The target is a CRISPR-associated protein from Vibrio breoganii, or possibly one domain of it. The binder, a nanobody, is modelled against a site formed mainly by a helix, the loop after it and a short strand.

Target sequence: MTTYLVTRHPATVDWILQQGIQVDINLEHLACLDQIKAGDVVIGVLPITIVCQLNELGAEYIHFGLNVPREFRGKEISLEDLERFSPRLETFFVQRGS

Starting nanobody: QVQLQESGGGLVQAGGSLRLSCAASGTIDSIRLMGWYRQAPGKERELVAGIFSDGSIKYADSVKGRFTISRDNAKNTVYLQMNSLKPEDTAVYYCAVVLRLSSSSSELPFYWGQGTQVTVSS

The predicted pose of the binder on its target:
């Protein structure tokens, strides 16, 4: 079992480590799914179509949620700011409707 | 290619002190994060203290005022000074380091120490 953290944001990495979660590798982007195997865990903010593909492979997806105020959108967020934006981890399973 | 050397654990009486160290060696471009985690038997691993990529320092509430984390960047070494130790501090302590191995890498592997036992007797 390998736990991947997919993010370019240092504050997200810092926050995840504060939760005591054992991460094996941070990927600054997820270019392809070839390395992901059944039983792996992927933490990030990924499009639902990619999440669906991960779940089809038998991988677990954990979503990093954040309530970013409008004035901070598109900006690098410090750990201090991130902590005020309701960071949370939620597991999702995504399946195609048809 | 990267090695972590942990030291400083052991048995100590309540009220005593220990200093843990963790040195990272090998081919390293930069160190993003360094921290100490602990895991007592039957419990989940928890952050004890961390120095994060923005330079900020965080402590678990249970150790604030008693433990101090510090870093020697020239030696790629992180230290945890543990004072006023209590029996509930008994755990295996793990060094954790997040590194960039080269400036061109988009992957930042996490390295975990093998752990060092700290036992605090009453």
């Amino acid at each position: 079992m390998t736990t991947y953290l997919v993010t370019r944001h240092p504050a997200t990495v810092d926050w995840i480590l504060q939760q005591g979660i054992q991460v094996d590798i941070n990927l600054e982007h997820l270019a392809c799914l070839d390395q992901i195997k059944a039983g792996d865990v992927v933490i990030g903010v990924l499009p639902i179509t990619i999440v669906c593909q991960l779940n089809e492979l038998g991988a677990e997806y954990i979503h990093f949620g954040l309530n970013v105020p409008r004035e901070f959108r598109g900006k690098e967020i410090s750990l201090e700011d991130l902590e005020r934006f309701s960071p949370r981890l939620e597991t999702f399973f995504v399946q195609r409707g048809s | 290619q990267v090695q972590l050397q942990e030291s400083g654990g052991g048995l100590v009486q309540a009220g005593g002190s220990l200093r843990l160290s963790c040195a990272a060696s090998g081919t390293i471009d930069s160190i993003r994060l360094m921290g100490w985690y602990r895991q007592a038997p039957g419990k989940e691993r928890e952050l004890v203290a961390g120095i994060f990529s923005d330079g900020s320092i965080k402590y678990a509430d249970s150790v604030k005022g008693r433990f101090t984390i510090s870093r020697d960047n020239a030696k790629n070494t992180v230290y945890l000074q543990m004072n006023s130790l209590k029996p509930e501090d008994t755990a295996v302590y793990y060094c954790a380091v997040v590194l960039r191995l080269s400036s061109s890498s988009s992957e930042l592997p996490f390295y975990w120490g093998q752990g060092t036992q700290v036992t605090v007797s009453s």

Numbering runs sequentially along each chain and follows no antibody scheme. At the start, the nanobody's CDR1 and CDR2 loops face the target helix around Asp14 and Leu17, its framework meets the target loop at Gln22, and CDR3 runs alongside target residues Asp24 to Glu28.

All structures and effects come from comparing computed models, and none is measured. Each step changes the current lead, the best nanobody so far.

## Step 1: Positions 54 and 110

Changing Asp54 to Ile in CDR2 and Phe110 to Asn in CDR3 makes predicted binding weaker. Asp54 sits near the like charge of target Asp14, while Phe110 packs against target Leu17 and Val23 through Asn26. The variant cannot be placed reliably, but losing the ring may cost more than removing the repulsion gains. The starting design remains the current lead.

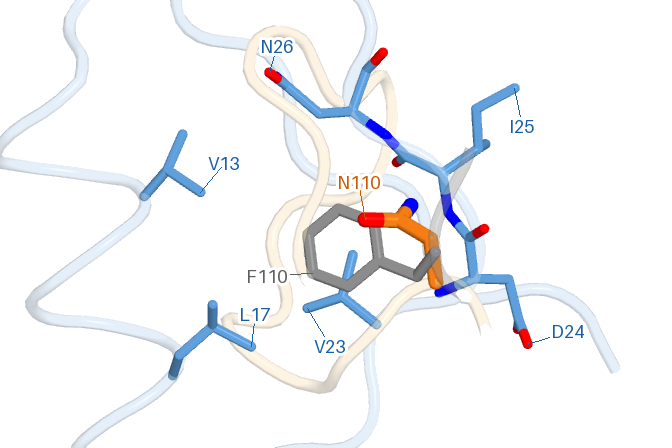
Phe110 to Asn, overlaid on the earlier pose, with the old side chain gray, the new one orange and target residues, including Leu17 and Val23, blue. Only one of the repeated predictions is pictured each time, with dashes for its possible hydrogen bonds; the text goes by what most predictions agree on, which may be fewer bonds.

## Step 2: Positions 106 and 108

With Ser106 to Gly and Leu108 to Trp, both in CDR3, predicted affinity is higher. The two positions keep their backbone hydrogen bonds to target Glu28 and Asn26, respectively, and the tryptophan adds a hydrogen bond to Glu28. That bond or glycine's flexibility could help, though the pair cannot be separated here. Both changes enter the current lead.

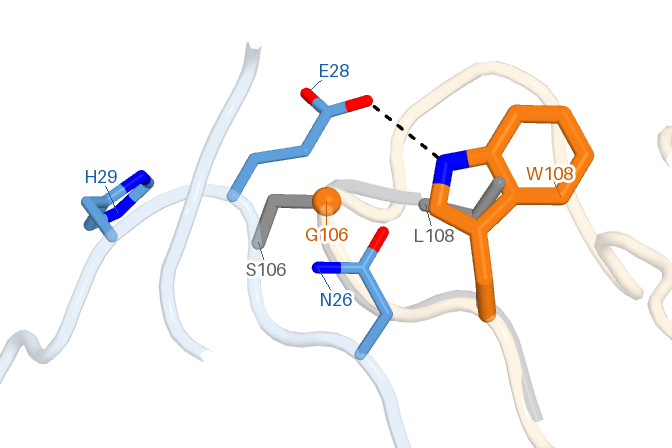
Leu108 to Trp and Ser106 to Gly beside target Asn26, Glu28 and His29.

## Step 3: Positions 52 and 100

Phe52 to Gln in CDR2 and Arg100 to Phe in CDR3 give much weaker predicted binding. In the current lead, Phe52 rests on target Asp14 and Gln18, whereas Arg100 only grazes target Glu28. Lost aromatic packing on the helix is a plausible cause, but the variant's placement is too uncertain to tell.

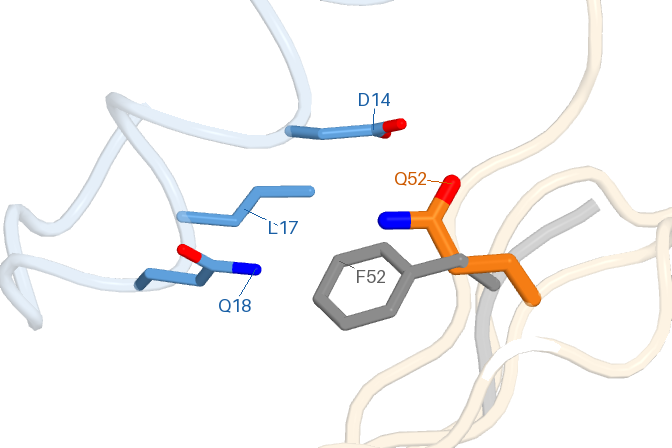
Phe52 to Gln, overlaid on the earlier pose, with target Asp14, Leu17 and Gln18.

## Step 4: Position 107

Predicted affinity is much lower when the only change is Glu107 to Ile in CDR3. The glutamate lies against target Ile25 and Leu27, neighbors that might seem to suit a hydrophobic residue. Yet the isoleucine variant finds no dependable binding position, and the contacts do not explain why.

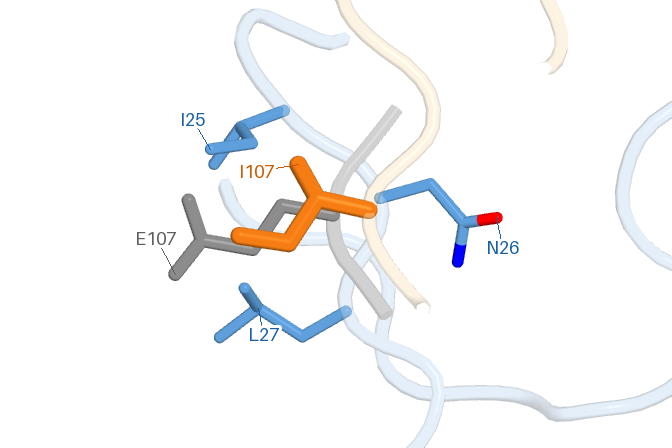
Glu107 to Ile near target Ile25, Asn26 and Leu27.

## Step 5: Positions 32 and 110

Combining Arg32 to Ser in CDR1 with Phe110 to Tyr makes predicted binding weaker. Arg32 touches target Val13 and hydrogen-bonds to Asn26, while the short serine holds no lasting contact. Tyr110 keeps the ring's packing partners but loses the backbone hydrogen bond to target Asp24. Either loss could matter.

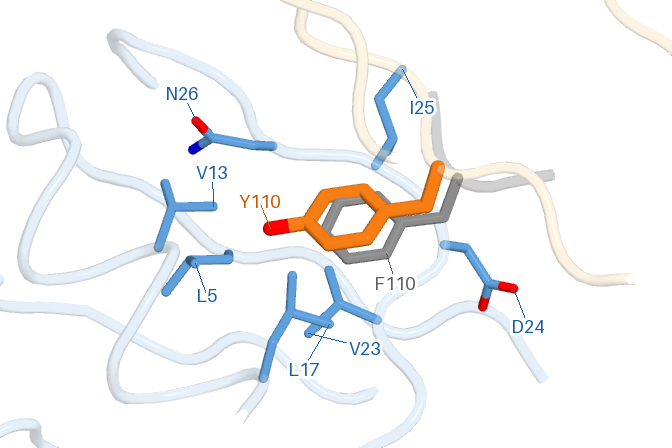
Phe110 to Tyr among target Leu5, Val13, Leu17 and Val23 through Asn26.

## Step 6: Positions 33 and 109

Leu33 to Phe in CDR1 and Pro109 to Ile in CDR3 yield much higher predicted affinity. Phe33 offers a larger surface to target Leu17, the leucine's partner too, and Ile109 packs against target Ile25, which proline only brushes. Nearby, binder Arg32 trades its bond to target Asn26 for one to the Pro10 backbone and a salt bridge with Asp14.

Better hydrophobic fit and the new polar contacts may outweigh the losses, which include Gly106's bond to target Glu28. Both changes are carried forward.

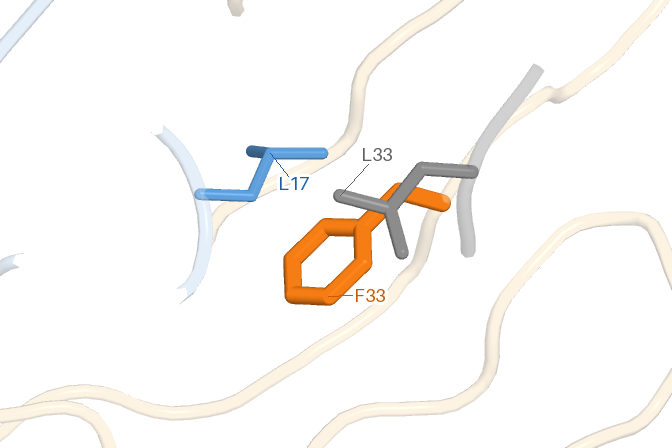
Leu33 to Phe against target Leu17.

## Step 7: Positions 33 and 58

After Phe33 to Thr and, in CDR2, Lys58 to Arg, predicted binding is much weaker. Lys58 hardly reaches target Gln18, whereas arginine hydrogen-bonds to it, touches Leu79 and forms a salt bridge with Glu83. The smaller Thr33 still meets target Leu17, but binder Arg32 loses its bonds to the helix. New contacts in one place need not make up for losses in another.

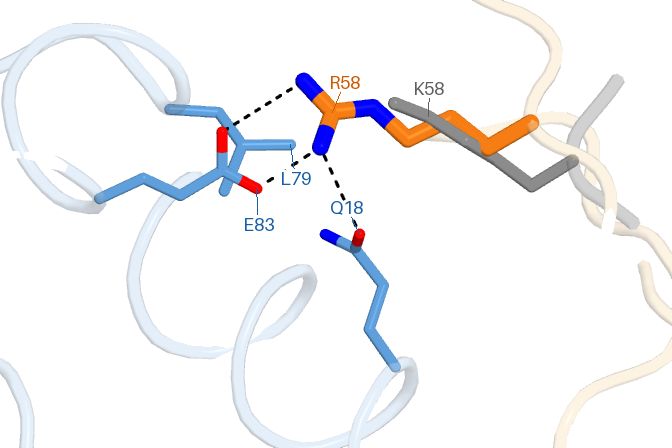
Lys58 to Arg with target Gln18, Leu79 and Glu83.

## Step 8: Positions 33 and 110

Returning Phe33 to Leu while changing Phe110 to Tyr leaves predicted affinity much lower. Both phenylalanines touch target Leu17 in the current lead, so altering them together may disturb a shared hydrophobic cluster. There is no trustworthy model of the new complex to confirm this.

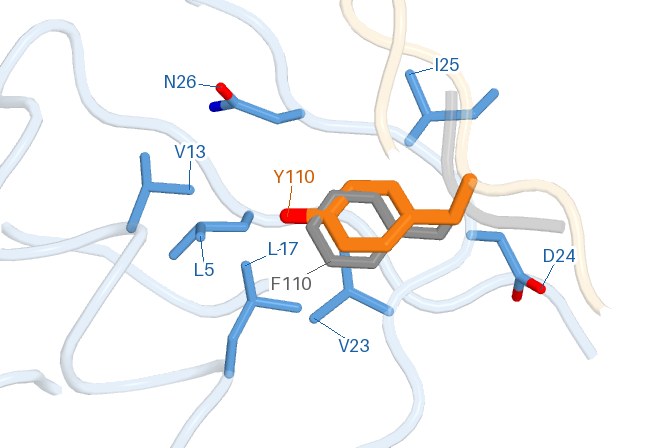
Phe110 to Tyr, with target residues including Leu17, Val23 and Asp24.

## Step 9: Position 32

On its own, Arg32 to Asn gives weaker predicted binding. Arginine lies along target Pro10 and Val13, bonds to the Pro10 backbone and pairs with Asp14. Asparagine sustains none of this, which suggests that the position benefits from length and positive charge.

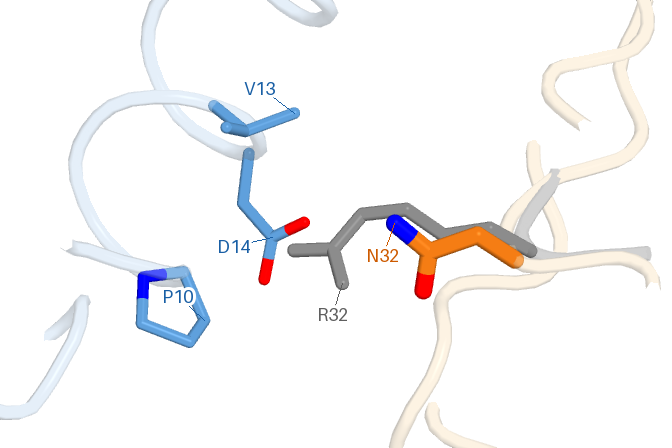
Arg32 to Asn facing target Pro10, Val13 and Asp14.

## Step 10: Positions 52 and 110

Predicted affinity is much lower with Phe52 to Val and Phe110 to Leu. The original rings both contact target Leu17, with Phe52 also reaching target Asp14 and Phe110 covering target Val23 to Ile25. The variant's contacts are uncertain, but smaller aliphatic side chains may fill these spaces poorly despite being hydrophobic.

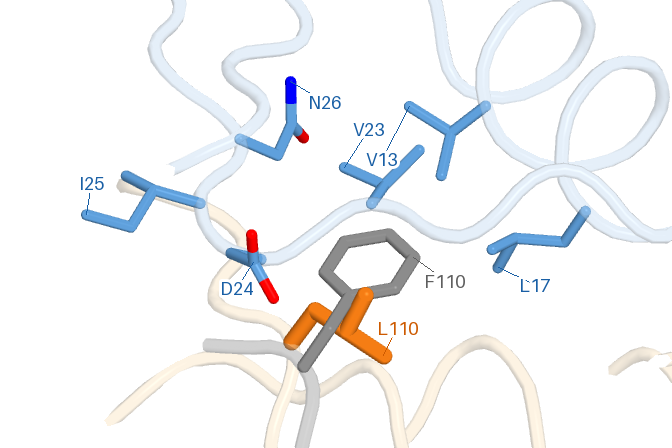
Phe110 to Leu amid target Val13, Leu17 and Val23 through Asn26.

## Step 11: Position 107

Changing Glu107 to Trp makes predicted binding weaker. Glutamate now rests only on target Leu27, and tryptophan covers Ile25 as well. The added packing does not account for the result. As with isoleucine, a nonpolar group may be less suited to this spot than a charged one.

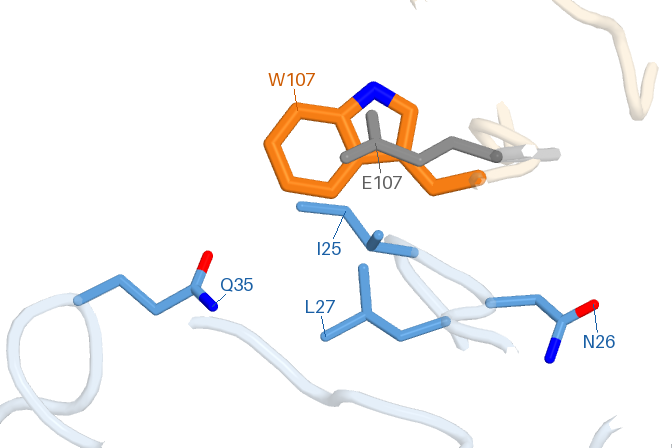
Glu107 to Trp near target Ile25, Asn26, Leu27 and Gln35.

## Step 12: Positions 109 and 110

Together, Ile109 to His and Phe110 to Arg bring much lower predicted affinity. Ile109 packs against target Ile25, and Phe110 against the patch that includes target Leu17 and Val23. No convincing arrangement emerges for the variant, perhaps because polar or charged groups are costly to bury on such a surface.

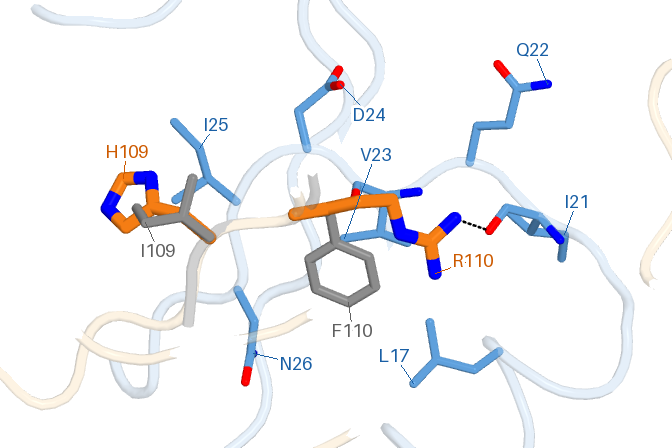
Phe110 to Arg and Ile109 to His beside target Leu17 and Ile21 through Asn26.

## Step 13: Position 110

When Phe110 to Asn is made alone, predicted binding is weaker. Asparagine keeps the backbone bond to target Asp24 and adds hydrogen bonds to Asn26 and the Val23 backbone. However, it gives up packing on target Leu17 and Ile25, and binder Arg32 loses its bonds to the helix. The extra hydrogen bonds appear to be a poor exchange for the ring.

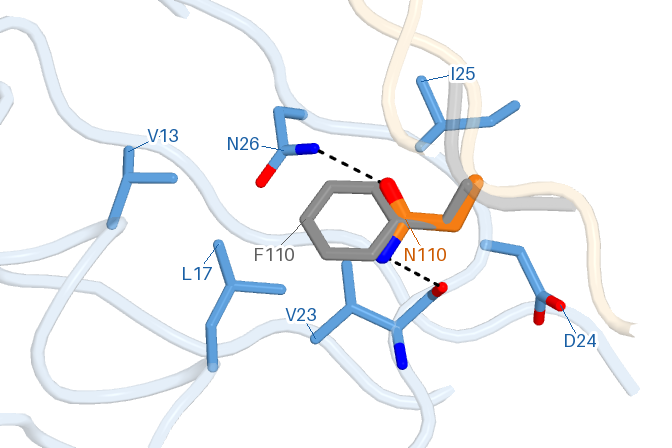
Phe110 to Asn with target Val13, Leu17 and Val23 through Asn26.

## Step 14: Positions 32 and 52

Arg32 to Gln paired with Phe52 to Trp results in lower predicted affinity. Trp52 stays on target Leu17, reaches Gln18 and hydrogen-bonds to Asp14. Gln32, however, retains none of arginine's contacts with target Pro10, Val13 and Asp14. This resembles step 9, although the tryptophan's own effect is unknown.

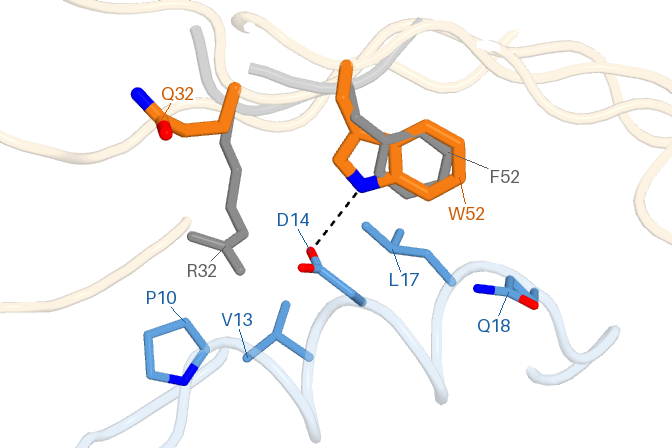
Phe52 to Trp and Arg32 to Gln along target Pro10, Val13, Asp14, Leu17 and Gln18.

## Step 15: Position 33

Predicted binding is weaker for Phe33 to Tyr. Either ring contacts target Leu17, but with tyrosine, binder Phe52 leaves that residue while binder Val98 comes into contact with it. The added hydroxyl may unsettle the hydrophobic packing there.

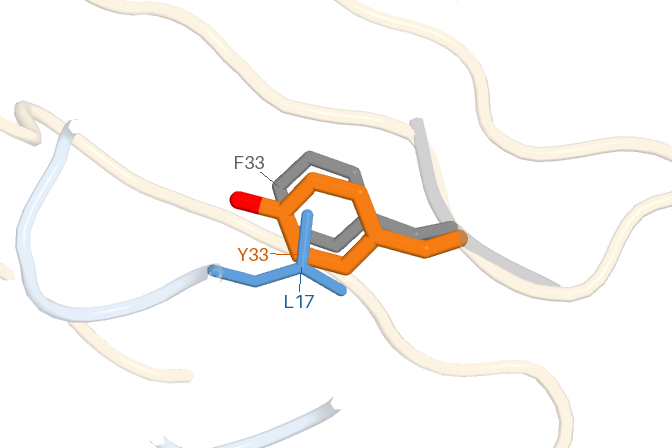
Phe33 to Tyr next to target Leu17.

## Step 16: Position 108

Reverting Trp108 to Leu gives higher predicted affinity. Both residues pack against target Asn26 and bond to its backbone, but the tryptophan no longer has its step 2 bond to target Glu28. Leucine adds contact with target Val13 as binder Arg32 releases it, and may simply fit the present surroundings better. The change joins the current lead, showing why a position is worth revisiting after its neighbors change.

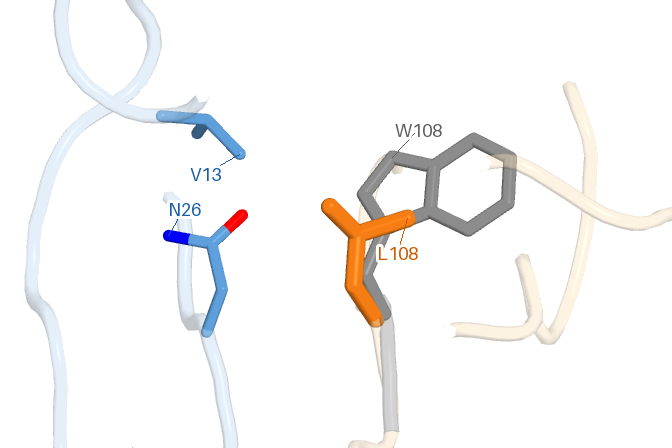
Trp108 to Leu with target Val13 and Asn26.

## Step 17: Positions 108 and 110

With Leu108 to Val and Phe110 to Tyr, predicted binding is much weaker. The shorter valine holds on to target Asn26 but misses Val13. Tyrosine preserves phenylalanine's contacts while bringing a hydroxyl to a largely nonpolar patch. Either feature might contribute, though the contacts change little for so large a drop.

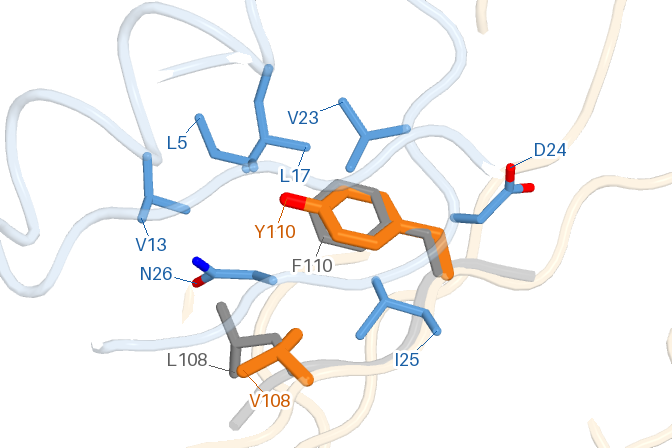
Phe110 to Tyr and Leu108 to Val among target residues including Val13, Leu17 and Asn26.

## Step 18: Positions 32 and 107

Changing Arg32 to Ile and Glu107 to His leaves predicted affinity lower. His107 touches target Leu27 as glutamate does. Ile32 cannot reproduce the hydrogen bond to target Pro10 or the salt bridge with Asp14, the more visible of the possible causes.

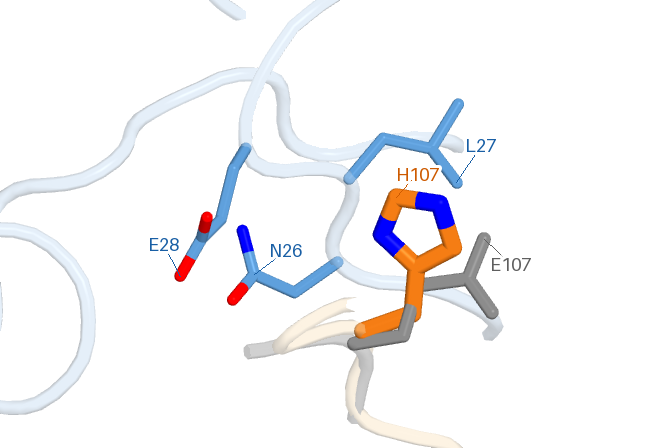
Glu107 to His beside target Asn26, Leu27 and Glu28.

## Step 19: Positions 52 and 105

Phe52 to Leu, with Ser105 to Ile in CDR3, makes predicted binding much weaker. Ile105 reaches target Leu27, where serine has no stable partner, while Leu52 keeps target Asp14 but exchanges Leu17 for Gln18. Framework residues Arg45 and Trp112 also lose their hydrogen bonds to target Gln22 and Val23, hinting at a wider loosening of the interface.

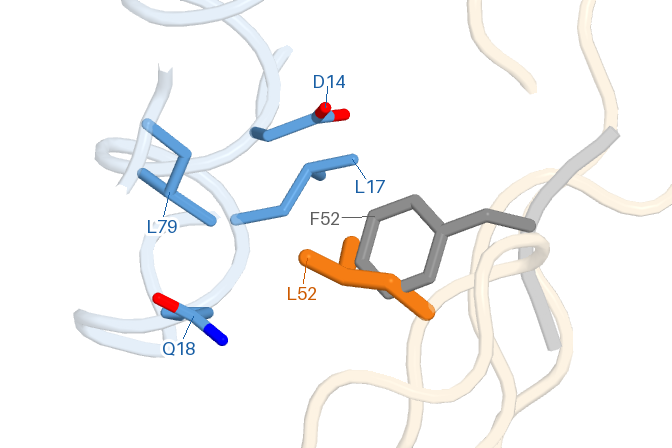
Phe52 to Leu near target Asp14, Leu17, Gln18 and Leu79.

## The resulting design

The best design is the current lead from step 16. It carries Leu33 to Phe, Ser106 to Gly and Pro109 to Ile, and its predicted binding is much stronger than the starting nanobody's.

Final nanobody: QVQLQESGGGLVQAGGSLRLSCAASGTIDSIRFMGWYRQAPGKERELVAGIFSDGSIKYADSVKGRFTISRDNAKNTVYLQMNSLKPEDTAVYYCAVVLRLSSSSGELIFYWGQGTQVTVSS

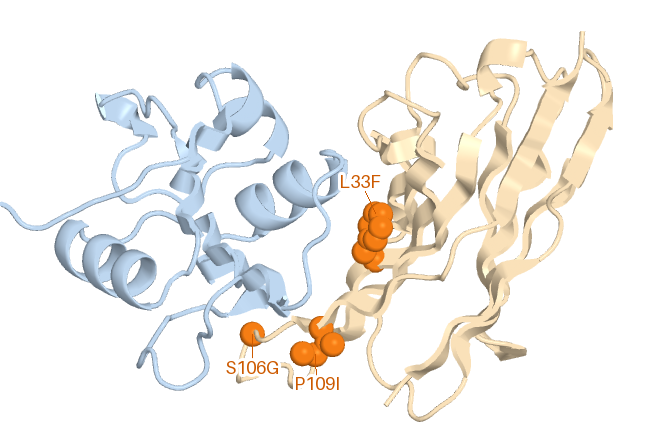
The whole final complex, with the target pale blue, the nanobody pale orange and side chains that differ from the start as orange spheres.

The predictions favor a hydrophobic cluster around target Leu17, built from binder Phe33, Phe52 and Phe110. Single changes support phenylalanine at 33 and 110, while the evidence at 52 comes only from pairs. Next to the cluster, they favor the long, positive Arg32, which reaches target Pro10 and Asp14.

Along the target strand, the preferred CDR3 combines backbone hydrogen bonds from Leu108 and Phe110 with aliphatic packing, Leu108 on target Val13 and Ile109 on target Ile25. Glutamate fares best of the residues tried at 107. Binder Tyr37, Arg45, Lys58 and Trp112 supply further polar contacts.

The predictions argue against shrinking the three rings or making them more polar, against replacing Arg32 with a shorter neutral residue, and against hydrophobic side chains at 107. They favor keeping the packing around target Leu17 over trading it for extra hydrogen bonds.